The starting design was a 113-residue nanobody (VHH), modelled against a largely helical patch on a DUF732 domain-containing protein from Nocardia. All structures and binding effects described here were computed, and none was measured.

Target sequence: EAPERPQPVPTEAVPPADTSGLSAKDKRFLDELAKQGITPSTPDIALSIGAYVCQGTAAGASDQDLMTFVNAMAGSDPSFDPSKMPVEKAGQIYITTARATYCQ

Starting nanobody: EVQLVESGGGVVQPGGSLRLSCVASRIISGNSIMAWYRQTPGNQRDWLATIISDSITIYADSVKGRFTVSRDNAKNTVYLQMNSLRPEDTALYYCRDVYRGYWGQGTLVTVSS

Modelled complex:
Amino acid sequence: EAPERPQPVPTEAVPPADTSGLSAKDKRFLDELAKQGITPSTPDIALSIGAYVCQGTAAGASDQDLMTFVNAMAGSDPSFDPSKMPVEKAGQIYITTARATYCQ
Amino acid sequence: EVQLVESGGGVVQPGGSLRLSCVASRIISGNSIMAWYRQTPGNQRDWLATIISDSITIYADSVKGRFTVSRDNAKNTVYLQMNSLRPEDTALYYCRDVYRGYWGQGTLVTVSS
């Protein structure tokens, strides 16, 4: 009777944890950030920044209008090290990259 | 040297509330961006909330609606009001000066039935 013990969760078919929730557009955005030296500790912060940039861009916001929020979010990532990259540089990379990839 | 000291942690029942404080050893200017995080043993630090100004705040989805970040610049203090606490909120809580990268020492919150 050993194989009768059901498990609440399948033991073998573990789906890919991070990629199952990410679209091709999400991955393209994250990949481009990584090329620019931004490797977020989780995708959630970066994708939130991307969404914010796209919404603001559609509403006619300037880079300056976006920079305060974007800098705050980019710097909030626990893996971000301001001694290696100024927060303002990271913010500009986010804005430029989101417009080129995520907002399309 | 700027030091950040968190306080206000403790033991609460599920559904309870706590208010954490983060006091800086030197003046936090109105330009300082401050954030709250939490960490459980063996895991990465999770970002919770960021405050840019008295009225501009950003929250992680996991705590939106339950946690509120605020600041009192005259007291060099940032607060985290935590409501509707759940056992999964048990963690060591940290504040951070985002632009300078400084971390506090942490304050323990335990939510236990």

Residues are numbered sequentially along each chain, without an antibody numbering scheme. The nanobody's CDR2 laid I52, I56 and I58 over a mostly nonpolar surface formed by target T68, F69, A72 and M73, and I33 of CDR1 also met target A72. Framework W47 covered target I45, M73 and S76. Target S76 made hydrogen bonds with binder T50 and, through its backbone, with binder Y37. In CDR3, R96 bonded to the backbone of target D77 and F80, V98 rested on target G75, and Y99 touched target V87.

This design was the first reference. Each mutant was built on the reference and replaced it only if predicted to bind better.

## Mutant 1: I58Y

Taken on its own, I58Y appeared binding-neutral in the prediction, and it was not kept. Like isoleucine, the tyrosine lay against target F69 and M73, and it also reached A72. Binder I52, however, lost its contact with target F69, so gain and loss may have cancelled.

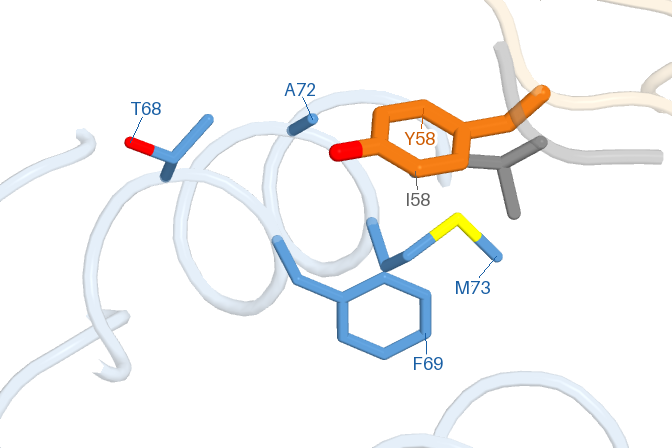
I58Y beside target T68, F69, A72 and M73, with the old side chain gray, the new one orange and target residues blue. Here and below, any dashes link polar atoms that lie close in one sampled model; the text counts only contacts that most of the models share.

## Mutant 2: I52Y+V98A

The model suggested that I52Y+V98A left affinity far lower than before. Binder I52 had fitted against target T68, F69 and A72, and binder V98 against target G75. The mutant could not be placed reliably. A bulky ring may have crowded the first site, or alanine may have left the second underfilled.

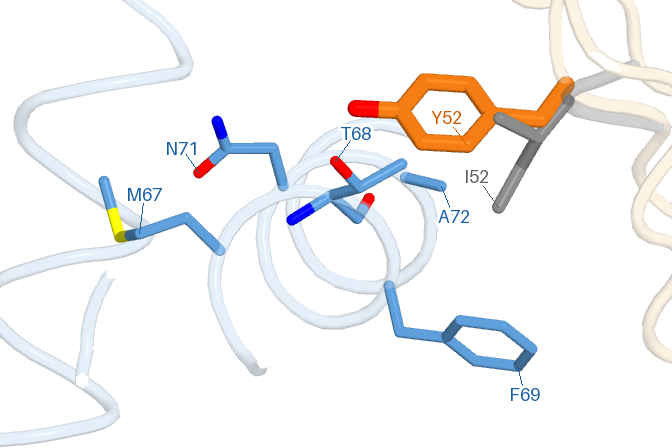
I52Y laid onto the reference pose, near target T68, F69 and A72.

## Mutant 3: I52V+R100P

The I52V+R100P mutant was predicted to lose much of its affinity, and it had no dependable pose. Valine removed a carbon from the side chain covering target T68, F69 and A72. R100 in CDR3 had only grazed target P82, but proline restricts the backbone and could have reshaped the loop. Either change might have been responsible.

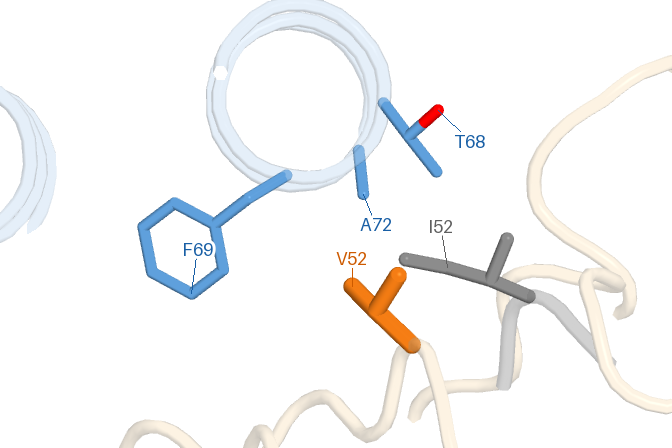
I52V with target T68, F69 and A72.

## Mutant 4: T50W+I58M

With T50W+I58M, recognition of the target was expected to deteriorate sharply. In CDR2, T50 had bonded to target S76, while I58 had touched target F69 and M73. No convincing complex emerged. Replacing a small hydroxyl side chain with an indole seemed the harsher change, although methionine was not tested separately.

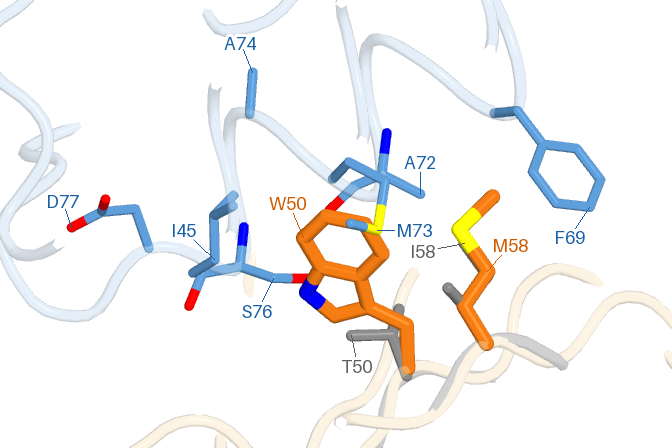
T50W+I58M laid onto the reference pose, around target F69, M73 and S76.

## Mutant 5: A35S+T50L

Relative to the reference, A35S+T50L made the computed interaction much weaker and left the pose uncertain. Both positions had faced target S76, which A35 of CDR1 brushed and binder T50 hydrogen-bonded. Leucine has no hydroxyl to keep that bond, a plausible cost, though a polar serine nearby could also have interfered.

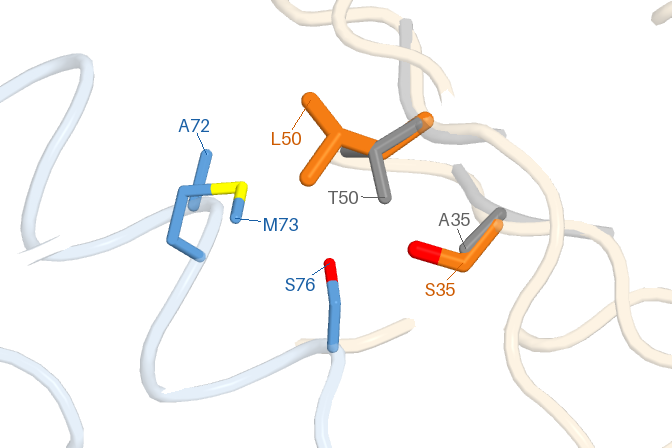
A35S+T50L superimposed on the reference pose, with target A72, M73 and S76.

## Mutant 6: R96I+Y99F

Taken together, R96I+Y99F appeared to disfavor modelled binding strongly. Isoleucine could not supply the hydrogen bonds that binder R96 had made to the backbone of target D77 and F80. Phenylalanine kept the ring that had met target V87 but lacked its hydroxyl. With no trustworthy pose, the loss could not be traced to one CDR3 change.

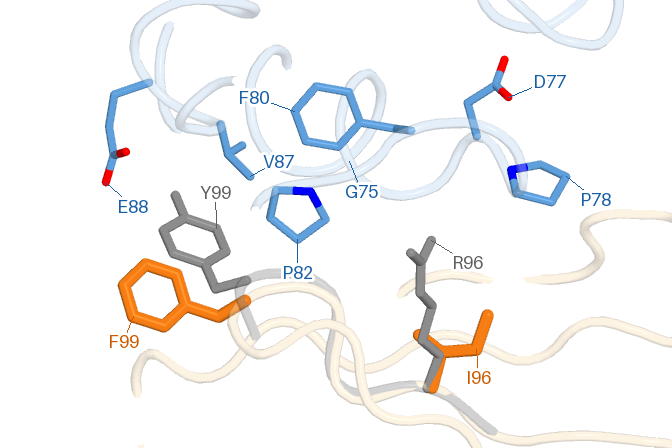
R96I+Y99F laid onto the reference pose, near target D77, F80 and V87.

## Mutant 7: V98I

The model suggested that V98I left affinity higher than before. Valine at this CDR3 position had touched target G75, and isoleucine kept that contact while extending to target A72. Glycine and alanine leave room on a helix surface, which one extra nonpolar carbon probably helped to fill. V98I became the reference.

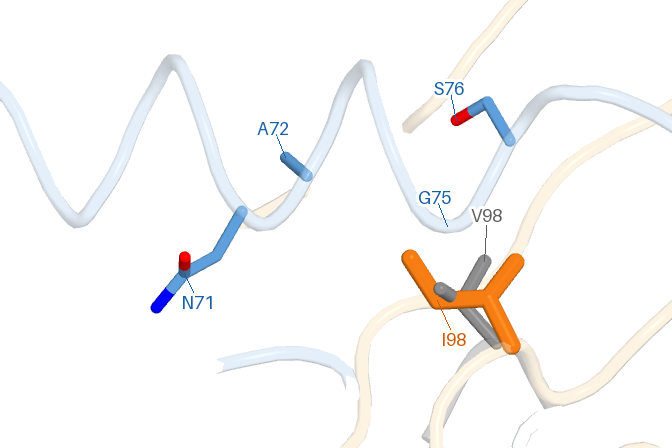
V98I with target N71, A72, G75 and S76.

## Mutant 8: R96K+I98R

The R96K+I98R mutant was predicted to suffer a large loss of affinity, and its placement was unresolved. Lysine retained the charge of binder R96 but lacked the guanidinium group suited to bonding with the backbone of target F80. Arginine at binder position 98 put a charge where isoleucine had covered target A72 and G75, probably a poor match.

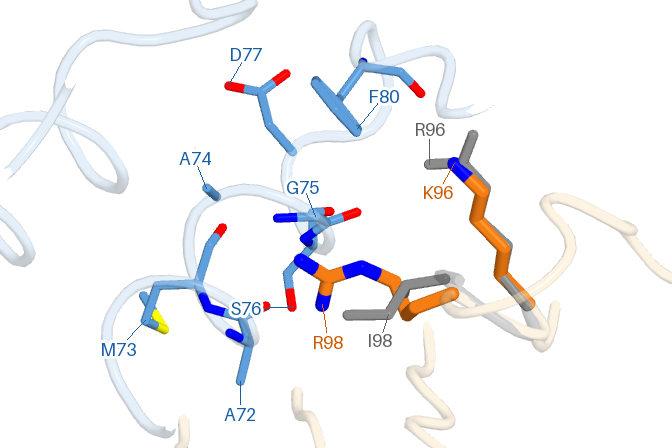
R96K+I98R superimposed on the reference pose, near target A72, G75 and F80.

## Mutant 9: I58A+I98V

With I58A+I98V, recognition was expected to improve, and this mutant became the reference. The nanobody shifted, with A58 still touching target F69 and M73, and V98 now meeting target G75 and S76 instead of A72 and G75. Binder R96 lost its bond to target F80. Framework D61 gained contact and a backbone hydrogen bond with target D44, although this brought two negative charges close.

Since I98V restored the original valine, I58A alone separated this design from the start and accounted for its predicted advantage over it. Alanine may have let the nanobody settle differently. Simple crowding was a less likely explanation, since tyrosine had been tolerated there.

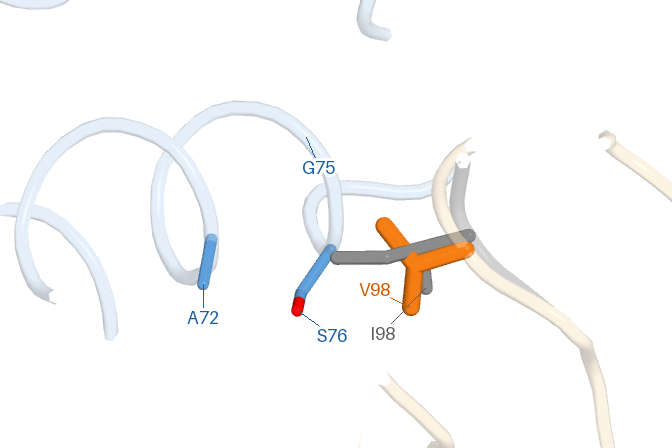
I98V with target A72, G75 and S76, the old binder laid onto the new pose.

## Mutant 10: I52L+I56M

Relative to the reference, I52L+I56M made the predicted interaction weaker. In a shifted pose, binder L52 kept target F69 and A72 and added T68, while binder M56 kept target F69 and added Y52. These broader CDR2 contacts did not explain the loss: touching more residues need not mean fitting better.

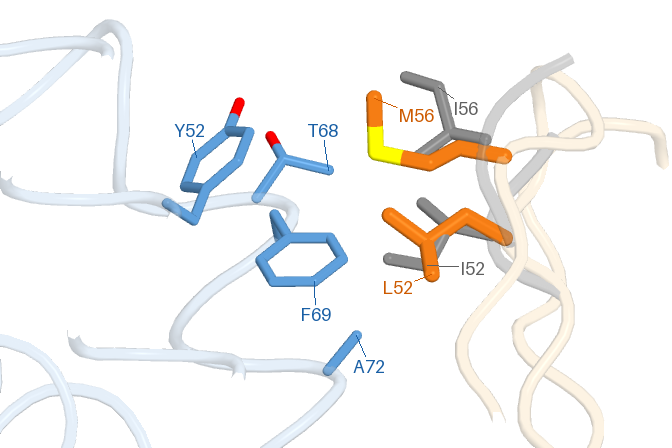
I52L+I56M with target Y52, T68, F69 and A72.

## Mutant 11: Y59I

On its own, Y59I appeared to disfavor binding in the model. This CDR2 tyrosine had only skimmed target S48, and isoleucine made no lasting contact. Yet the nanobody moved, its D61 parting from target D44 and its Y99 losing a bond to the backbone of target N71. The tyrosine may therefore have supported the interface indirectly.

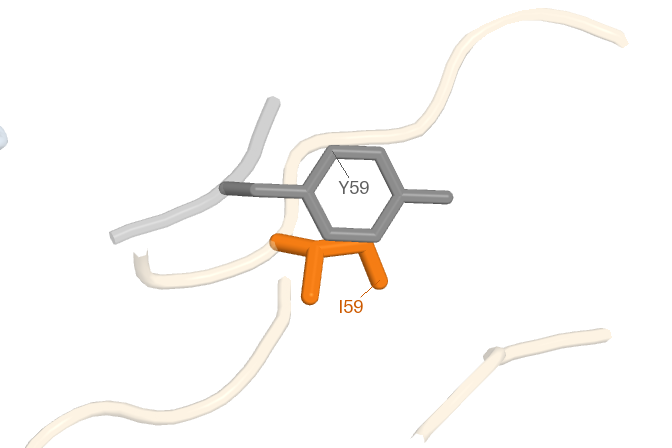
Y59I, with no target residue near enough to be drawn.

## Mutant 12: V98Y

The model suggested that V98Y left affinity far lower, with no reliable pose. Binder V98 had sat against target G75 and S76. A site that accepted the compact, branched valine and isoleucine probably lacked room for an aromatic ring.

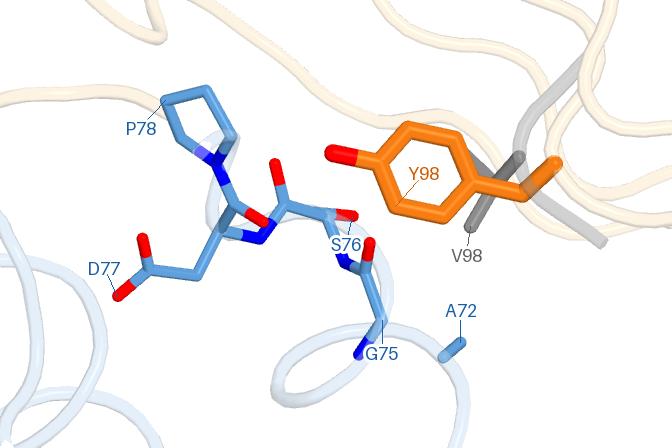
V98Y laid onto the reference pose, near target A72, G75 and S76.

## Mutant 13: T50L+Y99V

The T50L+Y99V mutant was predicted to lose affinity heavily and could not be positioned with confidence. In the reference, binder Y99 lay against target N71, A72 and V87 and bonded to the backbone of the first two. Valine offered neither its reach nor its hydroxyl, and leucine again removed the binder T50 hydroxyl that served target S76. Both losses may have mattered.

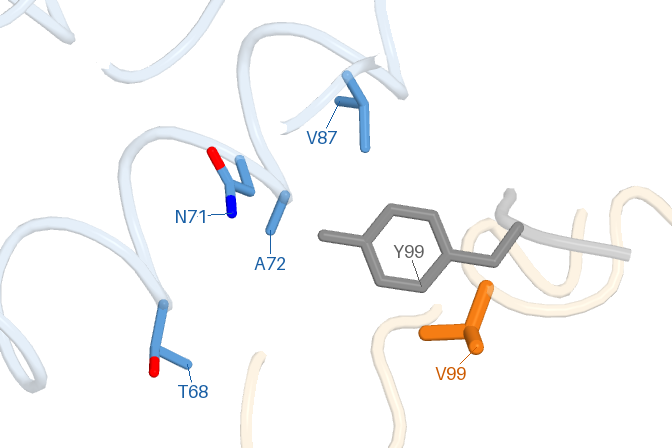
Y99V with target T68, N71, A72 and V87.

## Mutant 14: I33A+R96L

With I33A+R96L, recognition was expected to deteriorate greatly. Binder A33 scarcely reached target A72, which isoleucine had covered. Binder R96 had been bonding to the backbone of target G75, whereas leucine found no stable partner. As the pose shifted, binder V98 left target S76 and binder Y99 lost its bond to target N71, suggesting a wider loosening of CDR3.

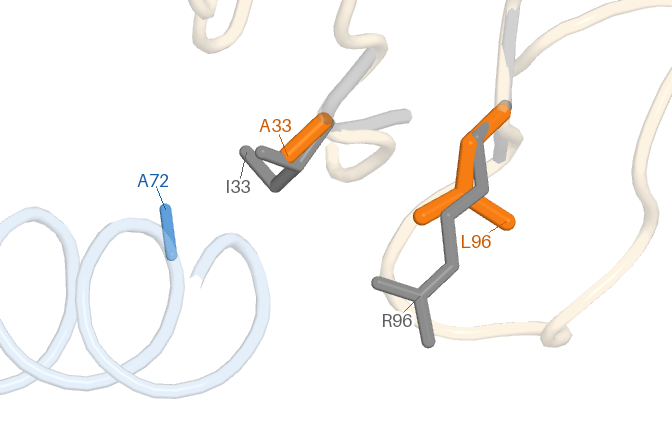
I33A+R96L with target A72, the old binder laid onto the new pose.

## Mutant 15: I33V+I56M

Relative to the reference, I33V+I56M made the computed interaction stronger, and both changes were carried forward. The pose shifted, but the partners stayed the same: target A72 for binder position 33 and target F69 for binder position 56. The contacts thus gave no clear reason, though flexible methionine can adapt well to an aromatic ring. I56M had also been part of a losing pair, so neither change could be credited alone.

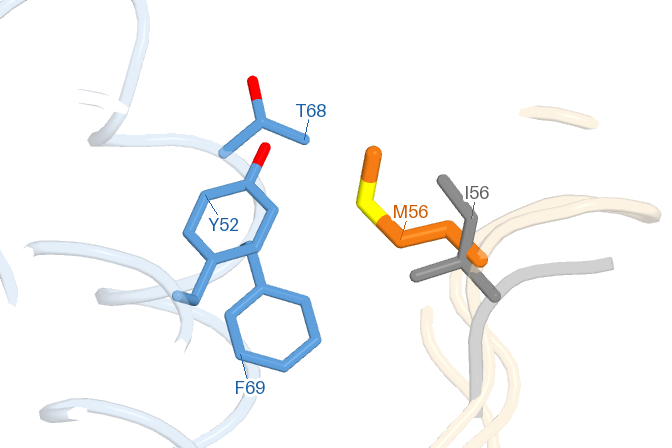
I56M with target Y52, T68 and F69.

## Mutant 16: A35L+Y99F

Taken together, A35L+Y99F appeared to disfavor predicted binding strongly, and the nanobody adopted a different pose. Binder position 35 went from grazing target S76 to grazing target D44. Binder F99 lay on target I45, S76, D77 and P78, giving up the tyrosine's bonds to target N71 and A72 and its contact with V87. Added bulk, the missing hydroxyl or both may have upset the earlier arrangement.

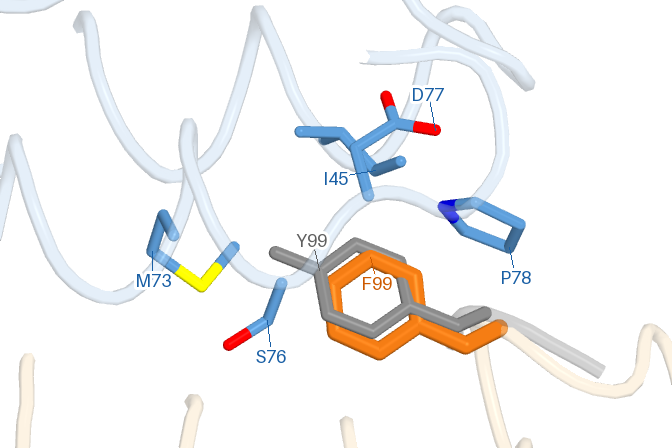
Y99F near target I45, S76, D77 and P78, the old binder laid onto the new pose.

## The resulting design and its lessons

The best design was mutant 15, carrying I33V+I56M+I58A relative to the start. It was predicted to bind far better than the starting nanobody, with a confidently modelled interface.

Final nanobody: EVQLVESGGGVVQPGGSLRLSCVASRIISGNSVMAWYRQTPGNQRDWLATIISDSMTAYADSVKGRFTVSRDNAKNTVYLQMNSLRPEDTALYYCRDVYRGYWGQGTLVTVSS

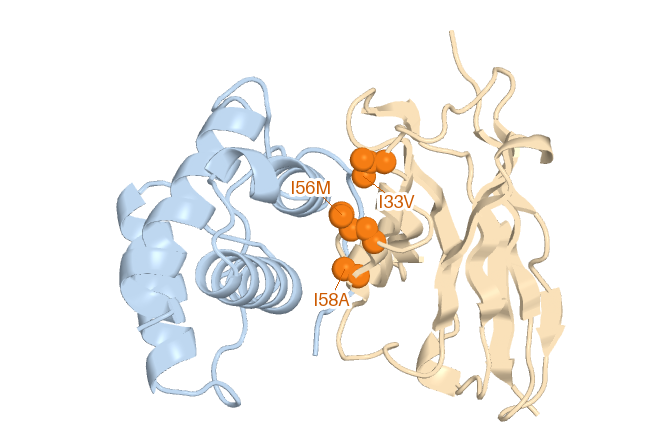
The whole final complex, with the target pale blue, the binder pale orange and side chains that differ from the start as orange spheres.

The predictions favored modest nonpolar side chains over target F69, A72 and M73, supplied by binder V33, I52, M56 and A58. Against target G75, they favored valine or isoleucine at binder position 98. Framework Y37, W47 and D61 completed the interface but were never varied.

They also favored keeping the binder's hydrogen-bonding side chains: T50 for target S76, R96 for the backbone around target G75, and Y99 for the backbone of target N71 and A72. Every mutant that replaced one of these fared far worse, although each carried a second change. The clearest things to avoid on the binder were a bulky tyrosine at position 98 and isoleucine in place of Y59. Paired changes also cautioned against enlarging its A35 or T50, replacing its I52, or placing a charge at position 98.